User: The target is a CENP-V/GFA domain-containing protein from Hypocreomycetidae, and the site is a patch of strands with its neighbouring loops. The binder is a nanobody, and both chains are numbered sequentially, without an antibody scheme.

Target: MNARCQCGSVSFKTPLPEPLALYICHCTECRKQTGSAFGTSAIFPHFKLPETENLSCYARPTASGQTLYCYFCRNCGTRLIHMTPSKNVLSVKGGCIEGLDWTKAIHIWTKSAMVPIPEGSEAHSERSSSVDLGQTQELLD

Starting nanobody: QLQLVESGGGLVQAGGSMRLSCAASRNIGYVLMGWHRQAPGKQRELVAKIDFDDTGYADSVKGRFTISRDNTKNTVYLQMNSLKVEDTAVYYCAAYDQAIDIEYWGQGTQVTVSS

Structure prediction before any mutation:
């Protein structure tokens, strides 16, 4: 699939013709990250990132003690890729990819949703793991 | 919701073999899958896990149990060989979606190993 930032200075092809999964995250951190109602993520296996000086990185710690690498276009600011080495997948920001089927998206943190959740969609109010740490979604944020 | 349904449990003689199946309601190819077990009065313990092609086993079952996955059927298997009475437990299929840090659990299937 083809992906690009708003200005087009960073563009690349995804390693698969379809993402492994699609997520819509309604958490407050995703809302701040995007300046919108929610964040969007298409999940892929790890792949070689675009080799370009226009791709910048914002690195931050996560609650689990890992580092989240947030790649964005230095020219237009578009967030493109989130990655952490400890996971076998990475996130391409869904608004940057052409041809995604968002009817397949899994909705998470729906307790903070600003918009209705589509009927019949898989939805999670918050984390349901055995780890009760109150964390946001580390990869998607 | 991702639903996990275990099957294949039952009664088996010590030294025997059994295969457990875990059917998932959607694609699990990117999901860390595992088998856990809980004997009466004991804590639930991880038995085997699979993450893409990477497998791991508890020491107590290494060399006797094999985890595998058929992504075309959205199914994970646990092949249990050389069964011991100590393997008697309820076996749970579990899924961990590492993209969103969410765990899913099946209802369990009973395995009873008789001497």
């Amino acid at each position: 699939m083809n992906a690009r930032c708003q200005c087009g200075s960073v563009s690349f092809k995804t390693p698969l013709p379809e993402p492994l999964a699609l997520y819509i995250c309604h958490c407050t951190e995703c809302r701040k990250q995007t300046g919108s109602a929610f964040g969007t993520s298409a999940i892929f296996p790890h792949f070689k990132l675009p080799e370009t000086e226009n791709l910048s990185c914002y690195a931050r710690p996560t609650a689990s003690g890992q580092t989240l690498y947030c790649y964005f276009c230095r020219n237009c600011g578009t967030r493109l890729i989130h990655m952490t080495p400890s996971k076998n997948v990475l996130s391409v920001k869904g608004g940057c990819i052409e041809g995604l089927d968002w009817t397949k998206a899994i909705h998470i943190w729906t307790k903070s949703a600003m918009v209705p959740i589509p009927e019949g969609s898989e939805a999670h109010s918050e984390r349901s793991s055995s780890v009760d740490l109150g964390q946001t979604q580390e990869l998607l944020d | 919701q991702l639903q996990l349904v275990e099957s294949g449990g039952g009664l088996v003689q010590a030294g025997g073999s059994m295969r457990l199946s875990c059917a998932a309601s959607r694609n699990i190819g990117y999901v860390l899958m595992g088998w856990h077990r809980q004997a009466p009065g004991k804590q639930r313990e991880l038995v085997a896990k699979i993450d893409f092609d990477d497998t791991g086993y508890a020491d107590s079952v290494k060399g006797r149990f094999t985890i595998s996955r058929d992504n075309t059927k959205n199914t994970v298997y646990l092949q249990m060989n050389s069964l011991k009475v100590e393997d008697t437990a309820v076996y749970y299929c579990a899924a961990y979606d590492q993209a969103i840090d969410i765990e899913y659990w099946g209802q369990g299937t009973q395995v009873t190993v008789s001497s």

How are the variants compared?

Model: Every structure and binding outcome here is a computed prediction, with nothing measured experimentally. Each step changes the parent sequence, meaning the best design so far, and is compared with it.

User: Is binding to the target diminished in the nanobody's Arg26Tyr/Tyr30Lys/Ala99Trp/Tyr104Ser variant?

Model: Yes, predicted binding is diminished, so the parent sequence stays. In the parent, binder Arg26 and Tyr104 both engage target Glu122, binder Tyr30 rests on target Leu20 and Ala21, and binder Ala99 fits against target Tyr23 and Ile43. The variant has no reliable placement. A lost salt bridge or crowding by tryptophan could contribute, but the changes cannot be separated.

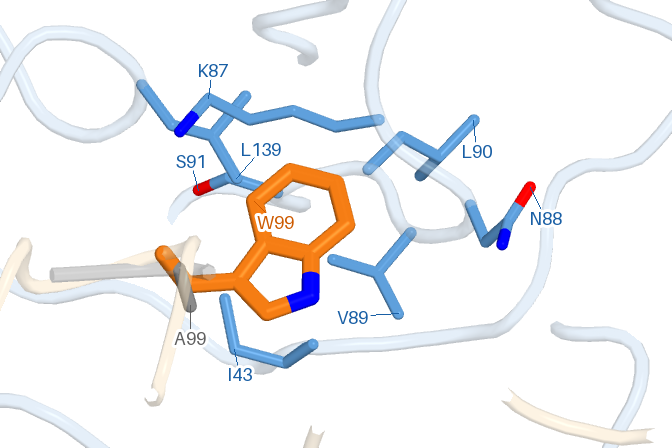
Ala99Trp is overlaid on the parent's pose near target Ile43 and Val89, with the old side chain gray, the new one orange and target residues blue. These views use one predicted model apiece and draw its polar contacts as dashes; a bond that most other predictions lack is treated as absent in the text.

User: How does Tyr57Leu/Asp101Tyr affect recognition of the target?

Model: Predicted recognition improves, and this becomes the parent sequence. In CDR3, Asp101 forms salt bridges with target Lys87 and Arg127. Tyrosine instead lies against target Arg127, Val131 and Thr136, with a backbone hydrogen bond to Ser128. That broader contact may outweigh losses elsewhere, although binder position 57, with no lasting target contact, could also contribute.

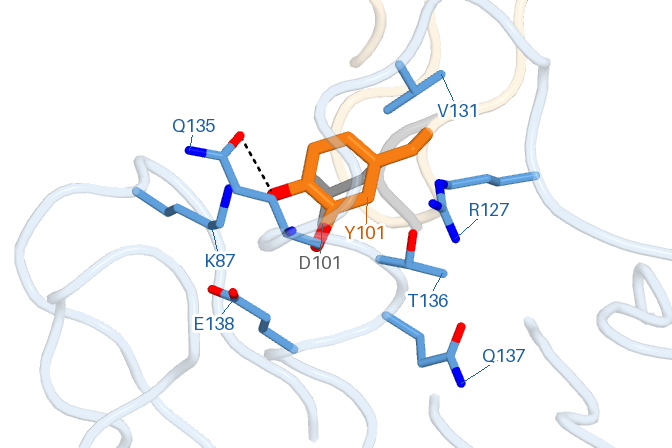
Asp101Tyr is shown with target Lys87, Arg127, Val131 and Thr136.

User: Is Tyr101Asp/Ile102Arg an improvement or a regression in binding?

Model: A predicted regression, so it is set aside. It removes the ring at binder position 101 along with Ile102, which leans on target His124 and Arg127. Charged replacements may compensate poorly in this background, but the variant's pose is too uncertain to tell.

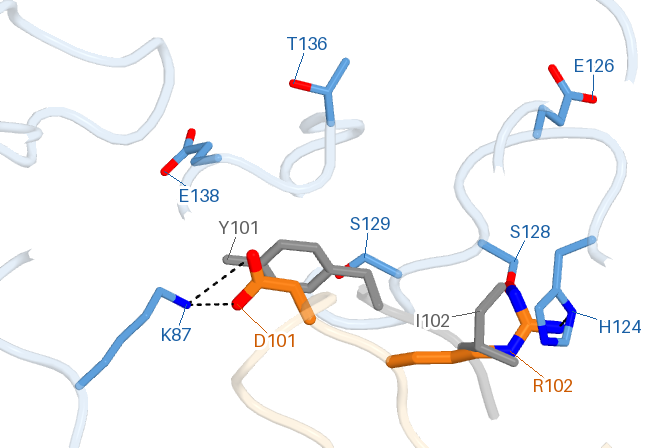
Tyr101Asp/Ile102Arg is shown with target Lys87, His124 and Glu126.

User: Is Asn27Pro/Gln98Tyr/Tyr101Arg/Ile102Met a weaker or stronger partner?

Model: Much weaker, the prediction suggests, and it is dropped. Binder Asn27 and Gln98 only graze the target, whereas Tyr101 and Ile102 both contact target Arg127. An arginine there might be repelled, and proline might distort CDR1, but no dependable pose supports either explanation.

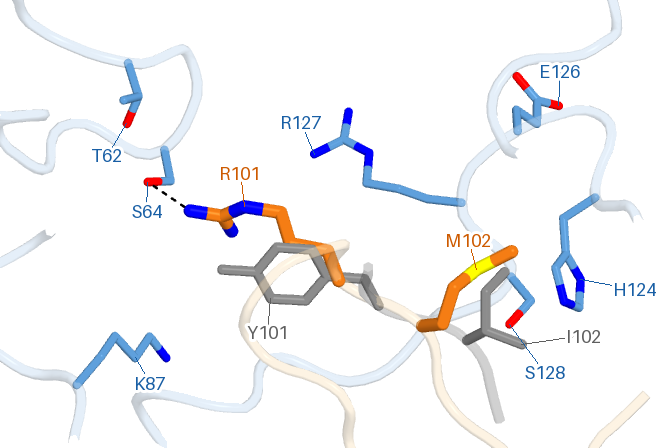
Tyr101Arg/Ile102Met is shown with target Lys87, His124 and Arg127.

User: Is Tyr30Phe/Val31Met likely to harm binding?

Model: No, it is predicted to be beneficial, and both changes carry forward. Either ring at CDR1 position 30 sits on target Leu20 and Ala21, while binder position 31 makes no steady contact before or after. Phenylalanine may suit that nonpolar patch better, but the unchanged contacts do not explain the gain.

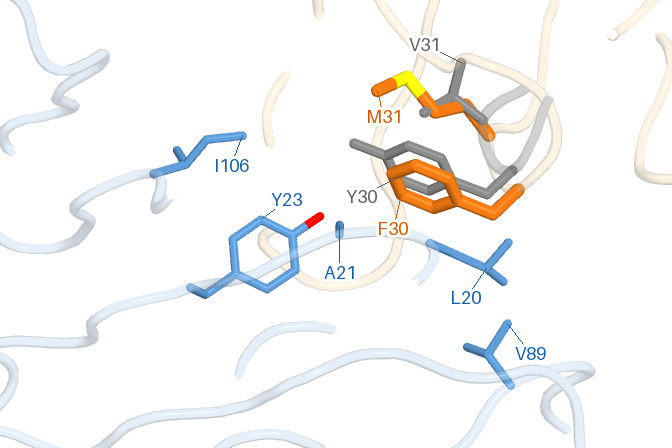
Tyr30Phe/Val31Met is shown with target Leu20, Ala21 and Tyr23.

User: Is binding diminished with Leu32Ile/Tyr101Asp/Ile102Arg/Glu103Asp?

Model: No, predicted binding is enhanced, making this the parent sequence. Binder Asp101 regains salt bridges with target Lys87 and Arg127, though it sits near the like charge of Glu138. Binder Arg102 keeps contact with target His124, meets Ser128 and hydrogen-bonds to the Glu126 backbone. Binder Asp103 retains a bond to target Ser130, and binder position 32 stays off the interface. In CDR2, Asp51 and Phe52 gain contacts with target Asn88 and Val89, respectively.

The same changes at 101 and 102 lose in the third step, so their value seems to depend on the surrounding sequence.

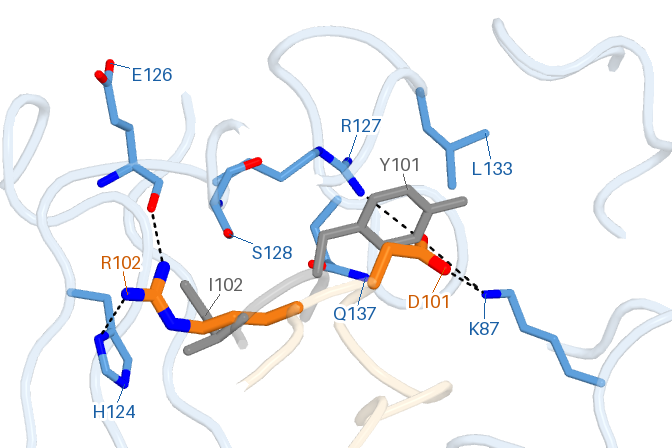
Tyr101Asp/Ile102Arg is shown with target Lys87, His124, Glu126 and Arg127.

User: What does Gln98Tyr/Arg102Tyr do to recognition?

Model: Recognition suffers in the prediction, and the parent sequence stands. Both tyrosines find surfaces to lie against, but binder position 98 loses hydrogen bonds to target Lys87 and Asn88, and binder position 102 loses its bond to target Glu126. CDR2 also loses contacts. The rings appear to be poor substitutes for these polar links.

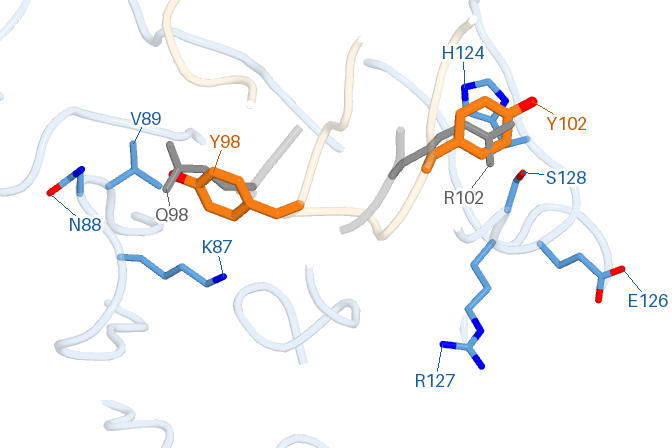
Gln98Tyr/Arg102Tyr is shown with target Lys87, Val89, His124 and Arg127.

User: Is Tyr96Phe/Arg102Ile an improvement or a regression?

Model: A regression in modelled binding, so neither change is kept. Binder Tyr96 only brushes target Lys87, while phenylalanine reaches target Leu133, Gly134 and Gln135. Binder Ile102 keeps target His124 but gives up Ser128 and the Glu126 bond, a loss that may outweigh the added packing.

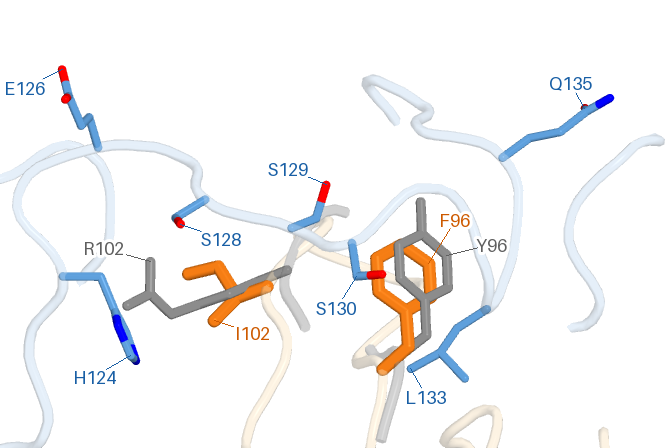
Tyr96Phe/Arg102Ile is shown with target His124, Glu126, Leu133 and Gln135.

User: Does Phe52Tyr/Ala99Met make a weaker or stronger partner?

Model: A far weaker one by prediction, and it is discarded. Binder Ala99 touches target Ile43, and the longer methionine also reaches target Tyr23 and Val89. However, the pose shifts, binder position 52 loses target Val89, and binder Asp51 loses target Asn88. Extra bulk at either changed position may displace the nanobody.

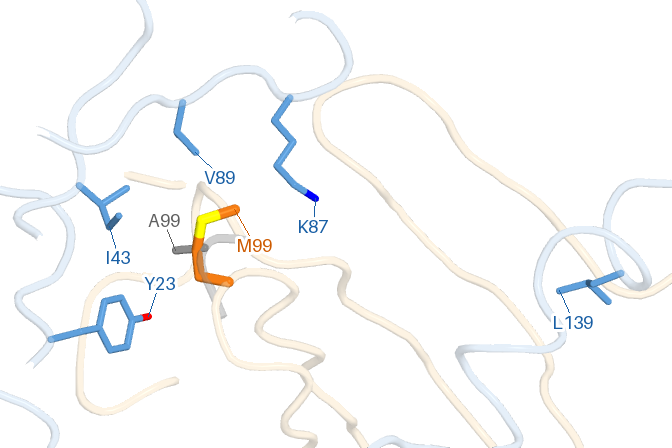
Ala99Met is shown with target Tyr23, Ile43 and Val89.

User: Is Asp97Leu/Tyr104Gln likely to be harmful?

Model: Yes, it is predicted to be very harmful and is not kept. In CDR3, Asp97 hydrogen-bonds to target Tyr23, and Tyr104 to target His124. Leucine's side chain cannot make such a bond, and glutamine has less reach than tyrosine. Either could matter, but the variant has no trustworthy pose.

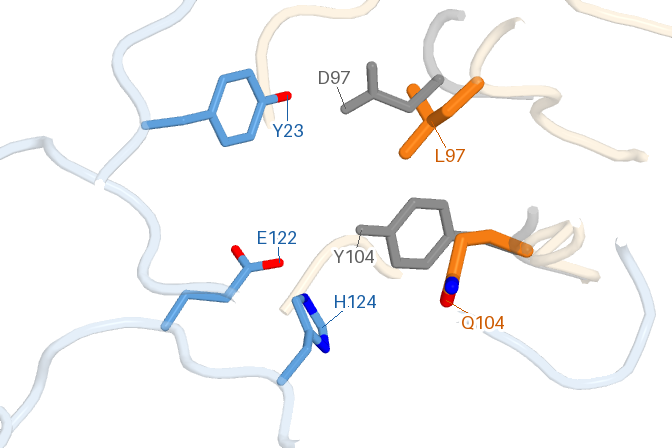
Asp97Leu/Tyr104Gln is overlaid on the parent's pose beside target Tyr23, Glu122 and His124.

User: Does Phe30Tyr/Asp54Ser/Gln98Glu/Arg102Ile diminish binding?

Model: Yes, computed binding is diminished, leaving the parent sequence in place. Binder Tyr30 adds a hydrogen bond to target Tyr23, while binder position 54 loses a faint touch on target Asn88. Binder Glu98 packs against target Lys87 instead of Asn88 and Val89, and binder Ile102 again lacks the bond to target Glu126. No single change can be blamed.

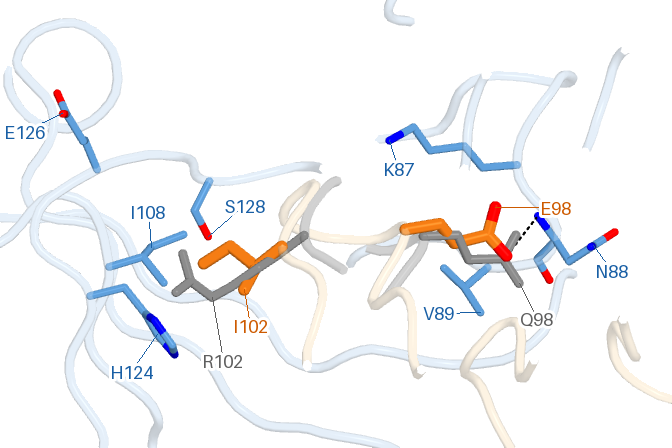
Gln98Glu/Arg102Ile is shown with target Lys87, Asn88, His124 and Glu126.

User: What is the effect of Gln98Glu alone on recognition?

Model: Predicted recognition suffers, so glutamine stays. Glutamate preserves the hydrogen bonds to target Lys87 and Asn88, but neither it nor binder Asp51 now packs against that asparagine. Despite the nearby lysine, a neutral amide seems preferable, perhaps because partly burying a charge is costly.

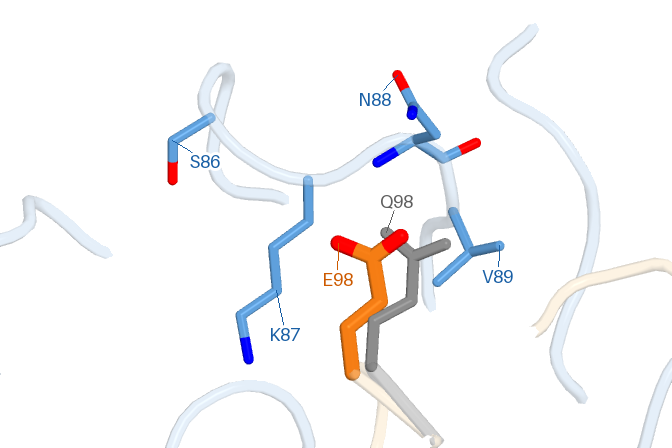
Gln98Glu is shown with target Lys87, Asn88 and Val89.

User: Is Arg26Tyr/Phe52Gly/Asp103Gly/Tyr104Thr an improvement or a regression?

Model: A large predicted regression, and it is dropped. The replaced side chains supply a salt bridge to target Glu122, packing against target Asn88 and Val89, and hydrogen bonds to target Ser130 and His124. No convincing pose emerges, plausibly because all three binding loops lose support together.

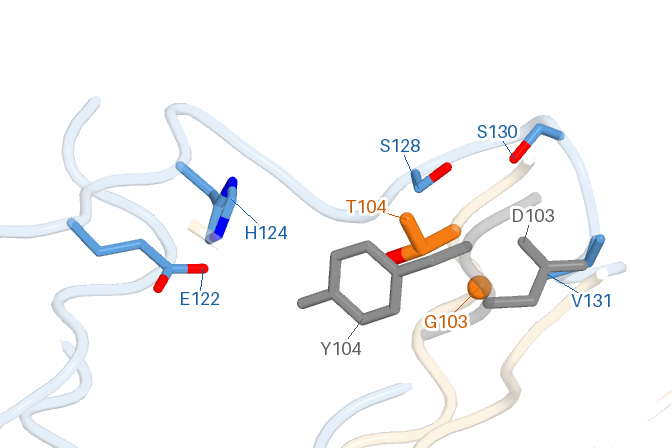
Asp103Gly/Tyr104Thr is shown with target Glu122, His124 and Ser130.

User: Is Phe52Asp/Ile100Leu/Asp101Gln/Arg102Glu a weaker or stronger partner?

Model: It is expected to be far weaker, so the parent sequence remains. Binder Ile100 normally nestles against target Tyr23, Ile108 and Leu140. The variant reshapes that side chain, removes the ring at 52 and the charge at 101, and puts an acid near target Glu126. Each could hurt, though its placement is unresolved.

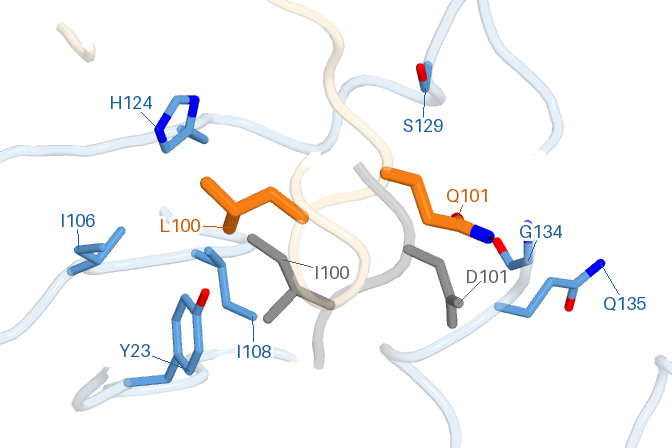
Ile100Leu/Asp101Gln is shown with target Tyr23, Ile106 and Ile108.

User: Is Phe52Ser by itself likely to harm binding?

Model: Yes, harm is predicted, and phenylalanine is retained. Its ring covers target Asn88 and Val89, whereas serine scarcely reaches Asn88. Binder Gln98 also loses target Val89, and binder Asp101 loses its salt bridge to target Arg127. The ring probably helps seat the wider interface.

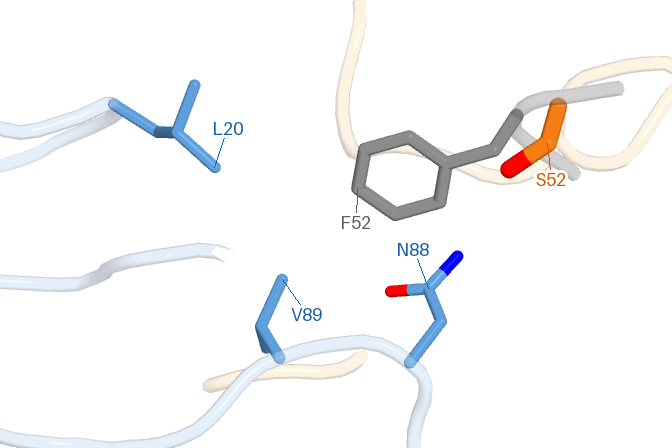
Phe52Ser is shown with target Leu20, Asn88 and Val89.

User: Is binding diminished in Phe30Met/Asp51Thr/Asp101Phe/Asp103Gln?

Model: Yes, greatly diminished in the prediction, and nothing carries forward. The binder gives up its ring on target Leu20 and Ala21, plus the aspartates that engage target Asn88, Lys87, Arg127 and Ser130. Lost charge pairing may contribute, but the new contacts cannot be assigned reliably.

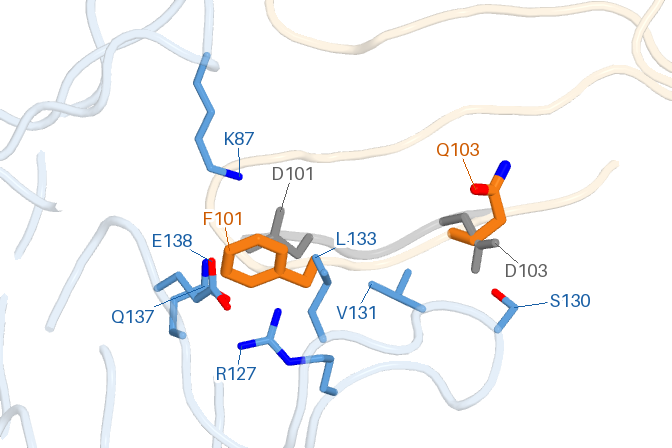
Asp101Phe/Asp103Gln is overlaid on the parent's pose near target Lys87, Arg127 and Ser130.

User: How does Gly56Asp affect recognition?

Model: Modelled recognition improves, and this becomes the parent sequence. Neither residue at this CDR2 position holds a steady target contact. Elsewhere, binder Asp101 is no longer close to the like charge of target Glu138. The benefit may be indirect, as local contacts do not explain it.

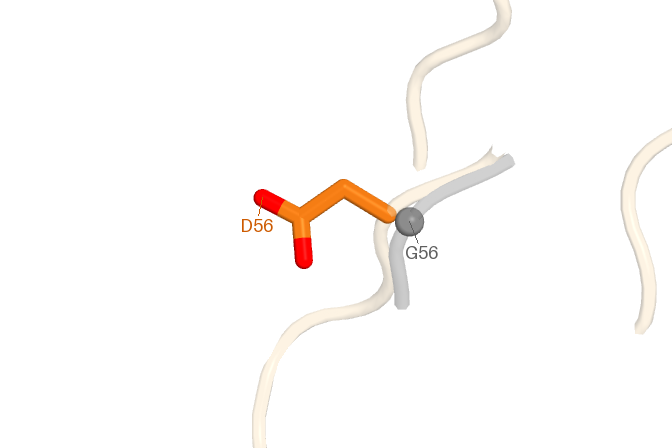
Gly56Asp is shown with no target residue close enough to draw.

User: Is Asp103Glu an improvement or a regression?

Model: Neither, as predicted binding is about on par, and the parent sequence is kept. Binder Asp103 now hydrogen-bonds to target Ser128, while the longer glutamate only skims target Ser128 and Ser130. That particular bond seems dispensable, at least when the charge is preserved.

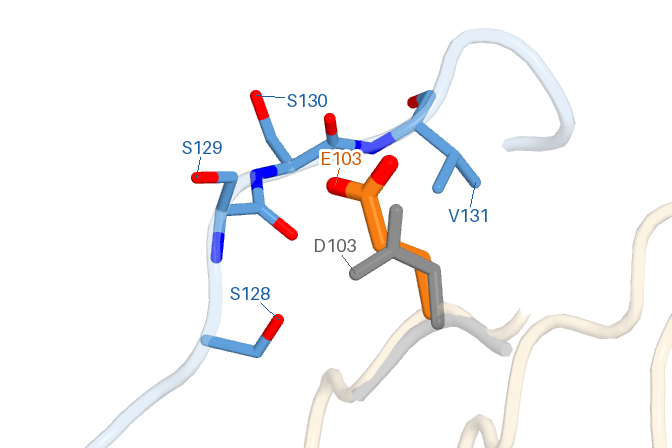
Asp103Glu is shown with target Ser128, Ser129 and Ser130.

User: Which design ranks best overall, and what does this target want from a binder?

Model: The best is the variant that adds Gly56Asp: QLQLVESGGGLVQAGGSMRLSCAASRNIGFMIMGWHRQAPGKQRELVAKIDFDDTDLADSVKGRFTISRDNTKNTVYLQMNSLKVEDTAVYYCAAYDQAIDRDYWGQGTQVTVSS

Relative to the start, it carries Tyr30Phe/Val31Met/Leu32Ile/Gly56Asp/Tyr57Leu/Ile102Arg/Glu103Asp. Its predicted binding is far better, with moderate confidence in the modelled interface.

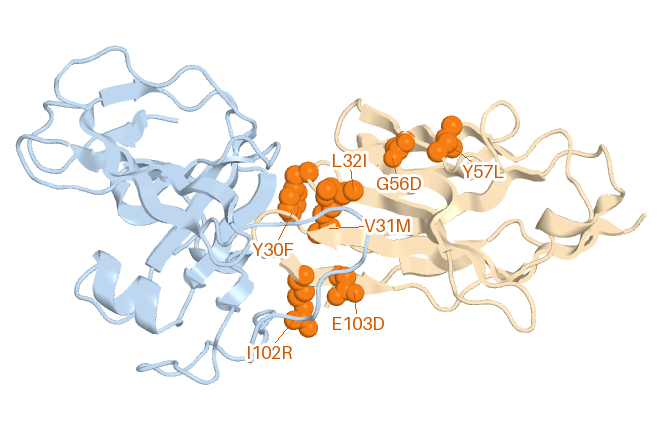
The whole final complex shows the target in pale blue, the binder in pale orange and side chains differing from the start as orange spheres.

The predictions favor nonpolar contact with the strands: binder Phe30 on target Leu20 and Ala21, Phe52 on target Leu20 and Val89, a small Ala99 on target Ile43, and Ile100 on target Tyr23, Ile108 and nearby Leu140.

Around that patch they favor matched polar groups. Binder Arg26 pairs with target Glu122, and Asp101 with target Lys87 and Arg127, although tyrosine also serves at 101 in an earlier background. Binder Asp51 and a neutral Gln98 bond to target Asn88, Asp97 to target Tyr23, and Arg102 to target His124 and the Glu126 backbone. Either acid suits binder position 103, and aspartate is preferred to glycine at 56.

Single changes argue against serine at binder position 52 and glutamate at 98. Grouped changes suggest, less certainly, avoiding bulk at 99, removal of the hydrogen-bonding groups at 97 and 104, and replacement of Arg102 in the final background.